Substitutions in a nanobody against a DUF6036 domain-containing protein

A loop glycine, which offers its backbone to the nanobody's CDR3, is the most distinctive residue of this site on a DUF6036 domain-containing protein from the Bacteroidota/Chlorobiota group. All structures and binding outcomes here are computed predictions, not laboratory measurements.

Target sequence: MLSNEFKEFARLLNDQKVEYLLVGGYAVVLYGYVRYTGDIDFWINPTKKNAAKVVEVLNDFGFGSLDLGVEDFTKEDQIIQLGYPPNRIDIITSVTGLTFSDSYSNRNSFTIEGVAIQTISLEDLKKNKKASGRYKDLDDLENL

Starting nanobody: EVQLVESGGGLVQAGGSLRLSCVASGIDDDFDNAAWYRQPPGNERDWVATILEDAIGYADSVKGRFTVSRDNAKNTLYLQMNSLEPEDTATYYCWDVDNQIWGQGTLVTVSS

Predicted starting complex, target first:
Amino acid sequence: MLSNEFKEFARLLNDQKVEYLLVGGYAVVLYGYVRYTGDIDFWINPTKKNAAKVVEVLNDFGFGSLDLGVEDFTKEDQIIQLGYPPNRIDIITSVTGLTFSDSYSNRNSFTIEGVAIQTISLEDLKKNKKASGRYKDLDDLENL
Amino acid sequence: EVQLVESGGGLVQAGGSLRLSCVASGIDDDFDNAAWYRQPPGNERDWVATILEDAIGYADSVKGRFTVSRDNAKNTLYLQMNSLEPEDTATYYCWDVDNQIWGQGTLVTVSS
């Protein structure tokens, strides 16, 4: 299900002990709703300590030339897009309707091709879809 | 037409075990992606476990106690349920991800 690039990125997040949650379209698929998704969305804890780990992951993954620093990952409402479809990785610092600490405490772990992926709970996924109100999100709610 | 039939539910004492089955009929060869859900009396349907071709996951409340598996030769999905607790009392539903269809459910009652 994951590309080699997505799998390696997730492995690096785990190795550096980054606090993250898989959200968005891939999370919907893991709970049994089939839909097309062209990118992978990681919600990170926007603390200075966690952001420093994210920067290390980006350097190890090969994005060191993008000149991204801790400040890029500590402000809420940021979306950092890496690469292009079908291999785009989105790193986001906030999710509508949720707080990171609460959602992280309720996380589920999936094993995907031998890689553990920390994933938003189904209840929080539904909460985000309701709060966002986009047509795609409301369609997902009807099927979840 | 595709149909899913769950079986194996019943009454069991706390600490006991049950094995649920979900048999798919009318499927050409696509019972690869499936999930188990459950609906406790008077509550919403809750996710229990997912098995996809390359992924598996469990709700935190059942992790370590429940195991999902498949027998492709029989088009059958299984849920092995160990160390059952009264809180596991629910109607258990099989969900075919690819065909987007529910089974009719099998009732599990765990008594103290």
């Amino acid at each position: 299900m994951l590309s080699n690039e997505f799998k390696e990125f997730a492995r690096l997040l785990n190795d550096q002990k980054v606090e993250y949650l898989l959200v968005g379209g891939y999370a919907v698929v893991l709970y049994g709703y089939v839909r097309y998704t062209g990118d992978i969305d990681f919600w990170i804890n926007p603390t200075k300590k966690n952001a420093a780990k994210v920067v290390e992951v980006l350097n190890d993954f090969g994005f060191g030339s993008l000149d991204l620093g801790v400040e890029d990952f500590t402000k809420e409402d940021q979306i950092i897009q890496l690469g292009y479809p079908p291999n785009r990785i989105d790193i986001i610092t906030s999710v509508t309707g949720l707080t990171f600490s609460d959602s992280y405490s309720n996380r589920n772990s999936f094993t995907i091709e031998g890689v553990a992926i920390q994933t938003i709970s189904l209840e929080d996924l539904k909460k985000n879809k309701k709060a966002s109100g986009r047509y795609k999100d409301l369609d997902d709610l009807e099927n979840l | 037409e595709v149909q899913l039939v769950e079986s194996g539910g019943g009454l069991v004492q706390a600490g006991g075990s049950l094995r649920l089955s979900c048999v798919a009929s009318g499927i050409d060869d696509d019972f690869d992606n499936a999930a188990w859900y459950r609906q406790p009396p008077g509550n919403e349907r809750d996710w229990v476990a997912t098995i996809l071709e390359d992924a598996i996951g469990y709700a935190d409340s059942v992790k370590g106690r429940f195991t999902v598996s498949r027998d492709n030769a029989k088009n059958t999905l299984y849920l092995q349920m160990n160390s059952l607790e009264p809180e596991d009392t629910a109607t258990y539903y099989c969900w075919d991800v690819d065909n987007q269809i529910w089974g009719q459910g099998t009732l599990v009652t765990v008594s103290s």

Numbering runs sequentially along each chain and follows no antibody scheme. The binder's CDR3 meets that glycine, target G32, while its CDR2 runs beside the target strand around T111. Each design is compared with the parent sequence, the best one so far.

Design 1 makes the binder substitutions A55S, where alanine rests on target I112, and Q100G, where glutamine hydrogen-bonds to the target G32 backbone. It ranks far worse and is dropped. No reliable pose emerges; a hydroxyl beside an apolar side chain, the lost hydrogen bond, or both may be responsible.

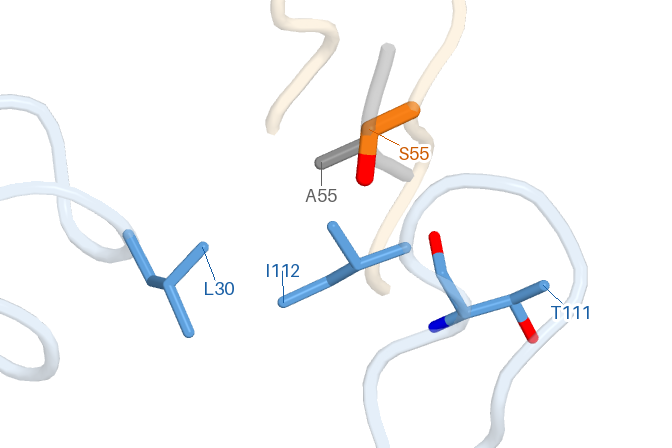
A55S is overlaid on the parent pose near target L30, T111 and I112, with the old side chain gray, the new one orange and target residues blue. Each close-up shows one of several predicted models, with close polar atoms joined by dashes; some don't hold up in repeat predictions, and the text doesn't count them.

Design 2 enlarges the binder side chains lying against target I112 and G32, through A55V and V97L respectively. Predicted affinity falls steeply, so the parent sequence stays. The binding geometry is uncertain, but both substitutions remain apolar, which suggests crowding.

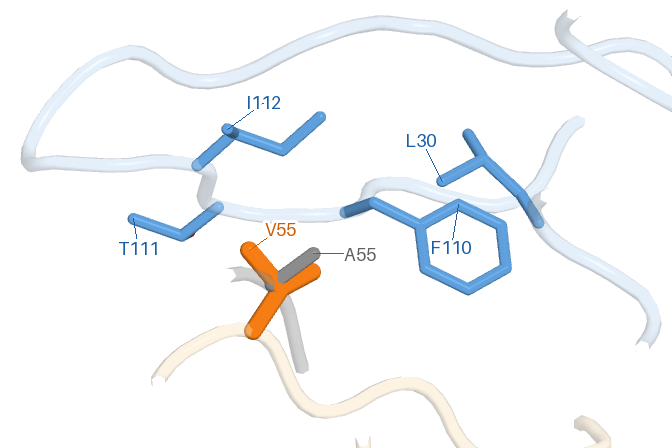
A55V is shown with target L30, F110, T111 and I112.

Design 3 combines I56Y and Q100K. Binder I56 pairs backbone to backbone with target T111, and binder Q100 bonds to target G32. The design ranks better and becomes the parent sequence. Y56 keeps the backbone bond and also lies against T111, while K100 trades the G32 bond for contact with target Y33. The broad ring may cover more of the strand, though either substitution could supply the gain.

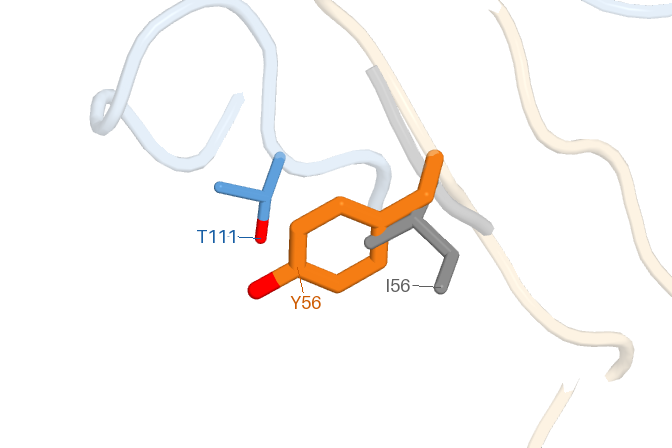
I56Y is shown beside target T111.

Design 4 introduces L52I, reshaping the binder's contact with target L30, and Y56F, removing the hydroxyl from the ring on target T111. It comes out far behind in the prediction and is discarded. With no dependable pose, the contacts do not explain why such conservative changes cost so much.

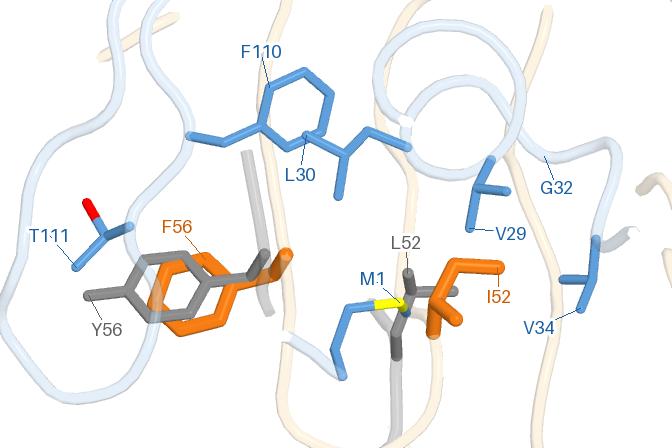
L52I and Y56F appear among target residues including L30, F110 and T111.

In design 5, G57A adds a methyl where the binder grazes target S109 and F110, and V97T puts a hydroxyl where valine meets target G32 and V34. The pair is expected to hurt greatly and is not kept. The binder cannot be placed with confidence. Position 57 may lack room, or threonine may be too polar for valine's place.

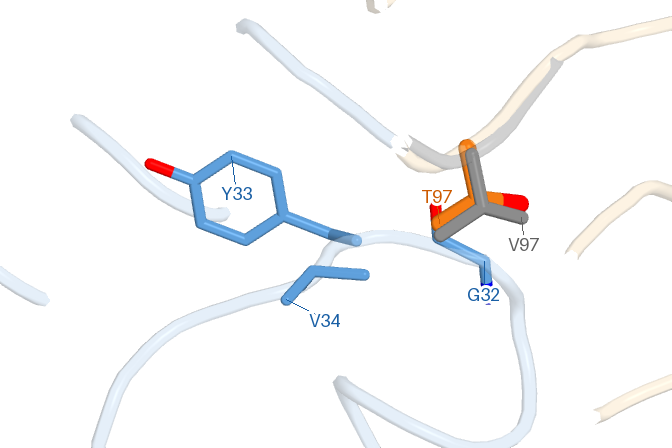
V97T is overlaid on the parent pose beside target G32, Y33 and V34.

Design 6 pairs A55E, at the contact with target I112, with Y58L, where tyrosine only brushes target N108 and S109. Predicted affinity decreases sharply, leaving the parent sequence in place. No clear pose results. Burying a carboxylate against isoleucine, near the acidic target E113, is a plausible penalty.

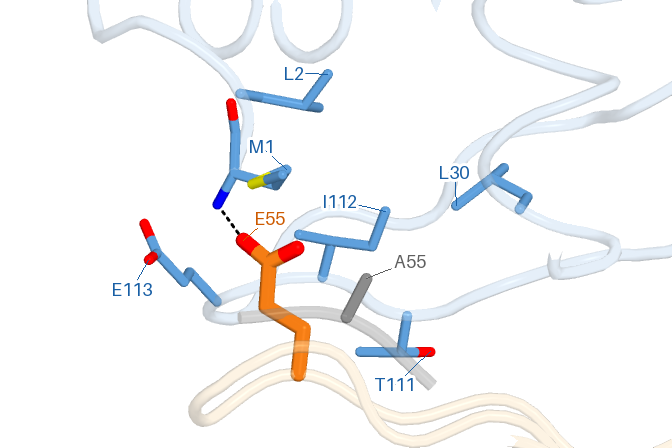
A55E is shown with target residues including M1, I112 and E113.

Design 7 carries G57V, at the glycine skimming target S109 and F110, and V97H, at the valine against target G32 and V34. It ranks far worse and is set aside. Its contacts are unresolved, but either larger side chain could prevent a close approach to the target.

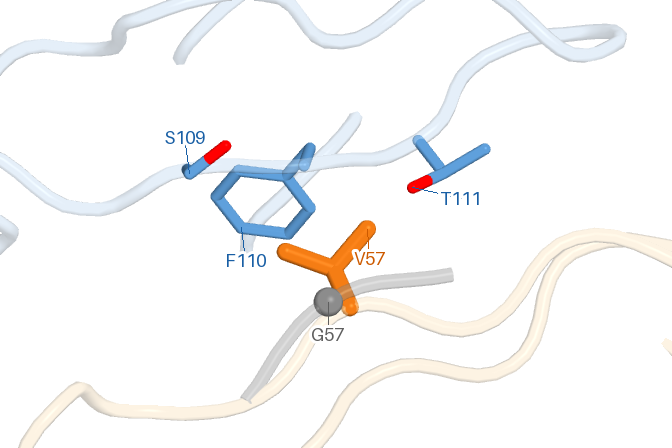
G57V is superimposed on the parent pose near target S109, F110 and T111.

Design 8 changes neighbors along the target strand: Y56H at the ring on target T111, and G57S beside target S109 and F110. Predicted affinity falls a long way, and neither is retained. The pose is unreliable. Histidine may cover T111 less well, or serine may need space that glycine leaves free.

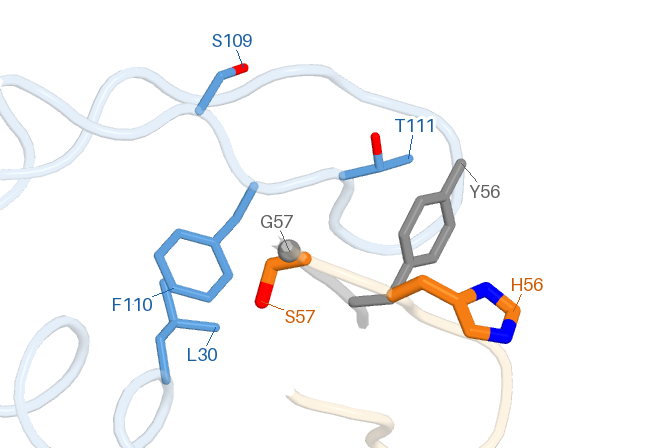
Y56H and G57S are laid onto the parent pose with target L30, S109, F110 and T111.

Design 9 makes D54F and A55K. Binder D54 touches target M1 and E113 and hydrogen-bonds to their backbones, despite sharing the charge of E113; binder A55 rests on target I112. The design comes out far behind in the prediction and is dropped. No trustworthy pose remains. Any relief of repulsion may be outweighed by losing the bond to M1 or forcing lysine into a small space.

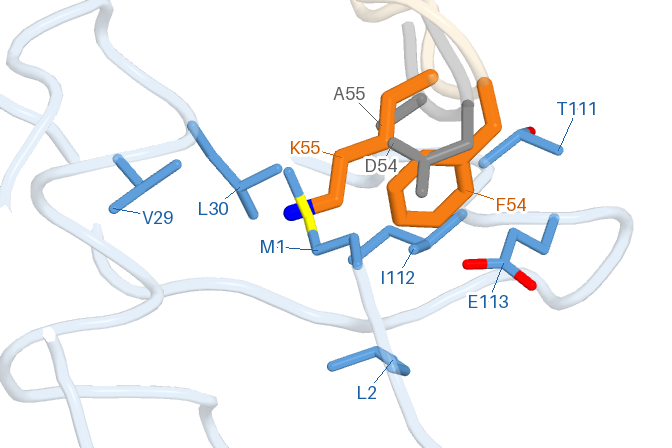
D54F and A55K are overlaid on the parent pose near target M1, I112 and E113.

Design 10 introduces Y58T and A59W. Binder Y58 lightly touches target N108 and S109, and binder A59 just reaches N108. Predicted affinity rises, making this the parent sequence. Both new residues remain marginal contacts, but the backbone of binder D60 gains a hydrogen bond to N108. A small shift of this segment may explain the gain, which the new side chains' own contacts do not.

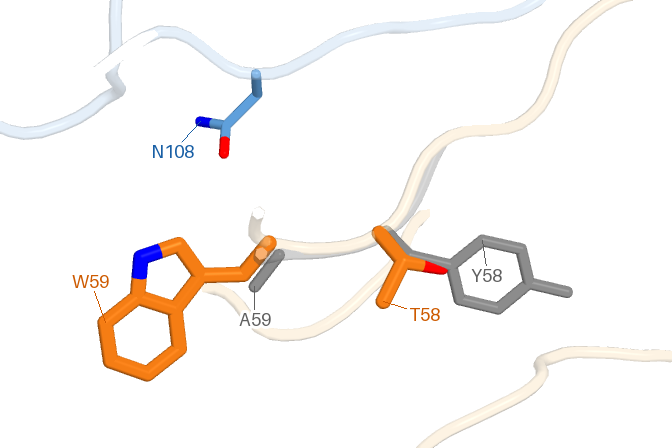
Y58T and A59W are shown beside target N108.

Design 11 places phenylalanine at the ring on target T111, Y56F, and at the tryptophan bonded to the target G32 backbone, W95F. Together they are expected to hurt badly, so the parent sequence stands. The binder's placement is uncertain. Phenylalanine lacks the indole NH that can donate to G32, a possible cause that cannot be separated from Y56F.

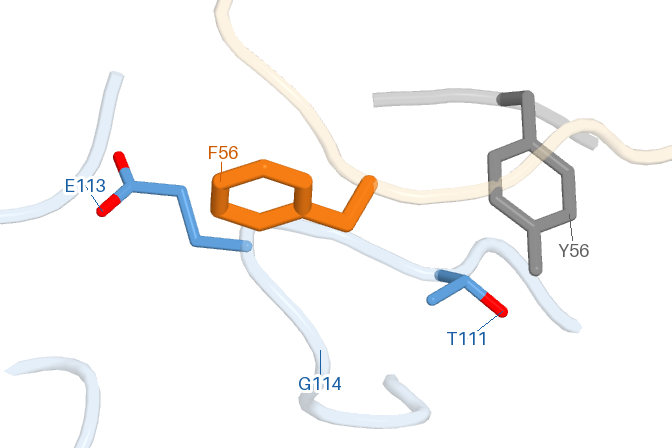
Y56F is superimposed on the parent pose with target T111, E113 and G114.

In design 12, L52N puts an amide where leucine meets target L30, and D54E lengthens the acid lying against target M1 and E113. It ranks far worse and is discarded. No convincing pose is found. Asparagine may suit the apolar L30 poorly, and glutamate may overshoot the M1 backbone while keeping the charge repulsion.

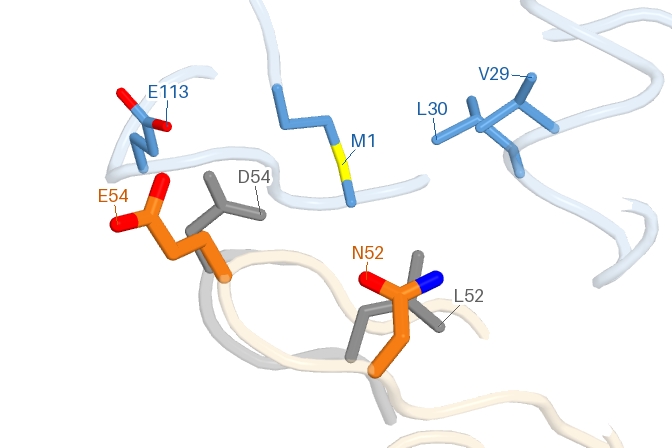
D54E and L52N appear with target M1, V29, L30 and E113.

Design 13 applies L52I and Y56F, at the contacts with target L30 and T111, to the parent sequence that now carries T58 and W59. Predicted affinity decreases greatly, as in design 4, and the pair is not kept. The pose is again undefined. Isoleucine's branching near the backbone may fit poorly, or the tyrosine hydroxyl may have a role the contacts do not reveal.

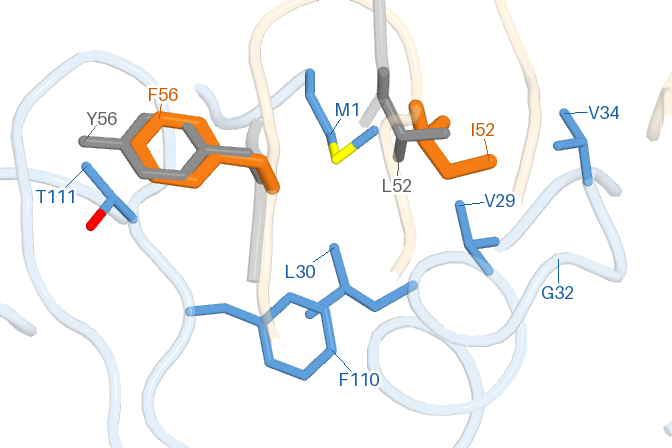
L52I and Y56F are shown with target residues including V29, L30 and T111.

Design 14 joins L52N, at the leucine against target L30, with G57D, at the glycine grazing target S109 and F110. It comes out far behind the parent sequence in the prediction and is dropped. Its contacts cannot be assigned, but polar groups beside L30 and F110 could shed water without gaining partners, and aspartate could crowd the strand.

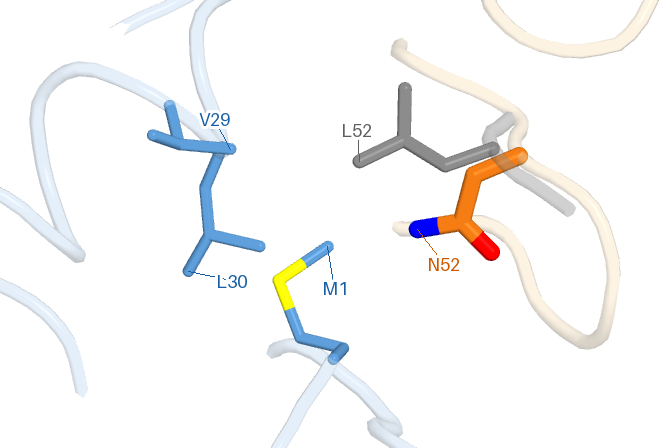
L52N is laid onto the parent pose near target M1, V29 and L30.

Design 15 makes T50S, where threonine hydrogen-bonds to the target L30 backbone, and A55S, where alanine now touches target M1 and I112. Predicted affinity falls heavily, and the parent sequence is unchanged. No firm pose emerges. S50 keeps a hydroxyl but loses a methyl that may orient it, while S55 may again mismatch its apolar surroundings.

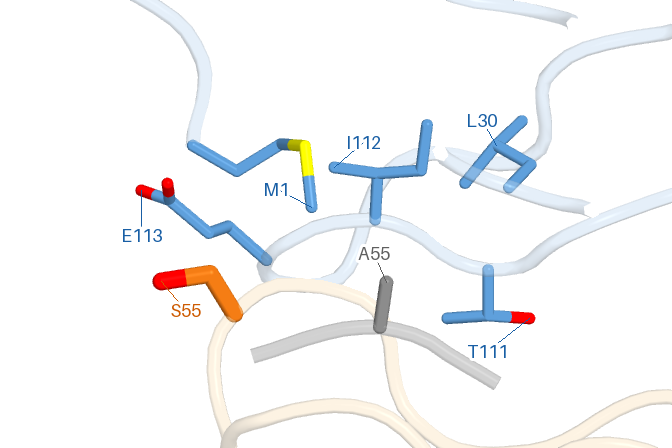
A55S is overlaid on the parent pose among target residues including M1, L30 and I112.

Design 16 restores starting residues through T58Y and K100Q. Binder T58 only brushes target N108 and S109, and binder K100 has no persistent target contact in this parent sequence. Predicted affinity increases, and both substitutions are kept. Y58 remains peripheral, while Q100 lies against target V34. Binder Y37 and W95 also reach target L144, and binder W102 hydrogen-bonds to the target N143 backbone. Closer seating against this loop may underlie the gain, although neither substitution is tested alone.

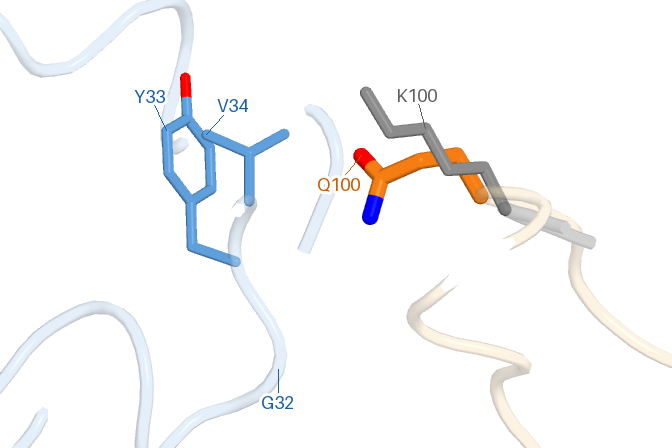
K100Q is shown with target G32, Y33 and V34.

Design 16 is the best overall, ranking far better than the start with a confidently predicted interface. It differs from the start only by I56Y and A59W, so that pair accounts for the net gain, in unknown proportions.

Final nanobody: EVQLVESGGGLVQAGGSLRLSCVASGIDDDFDNAAWYRQPPGNERDWVATILEDAYGYWDSVKGRFTVSRDNAKNTLYLQMNSLEPEDTATYYCWDVDNQIWGQGTLVTVSS

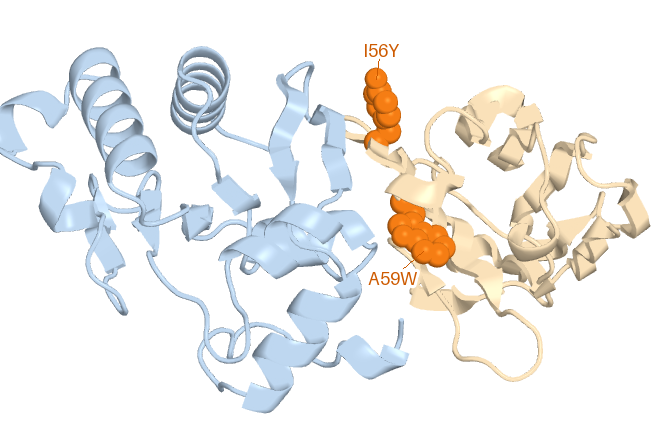
The final complex shows the target in pale blue and the binder in pale orange, with side chains that differ from the start as orange spheres.

The predictions favor a binder that hydrogen-bonds to this target's exposed backbone and packs closely around those bonds. Binder Y37, T50, W95 and W102 offer hydroxyl or indole donors to the backbones of target Y31, L30, G32 and N143, respectively. Aromatic rings also supply packing: binder W47 covers target Y31, N108 and F110, and binder Y37, W95 and W102 gather around target L144.

In the binder's CDR2, the favored pattern is leucine at 52, a short acid at 54 reaching target M1, a small apolar alanine at 55 against target I112, tyrosine at 56 along target T111, glycine at 57, and tryptophan at the peripheral position 59. In CDR3, it is a compact valine at 97 against target G32, with glutamine at 100 beside target V34. Binder positions 58 and 100 each take more than one residue among the improved designs.

The predictions disfavor added bulk or polarity at binder positions 55, 57 and 97, and even conservative replacements at 50, 52, 54 and 95, as well as phenylalanine or histidine at 56. Because every substitution comes with a partner, these cautions describe recurring or plausible liabilities, and their individual costs remain unknown.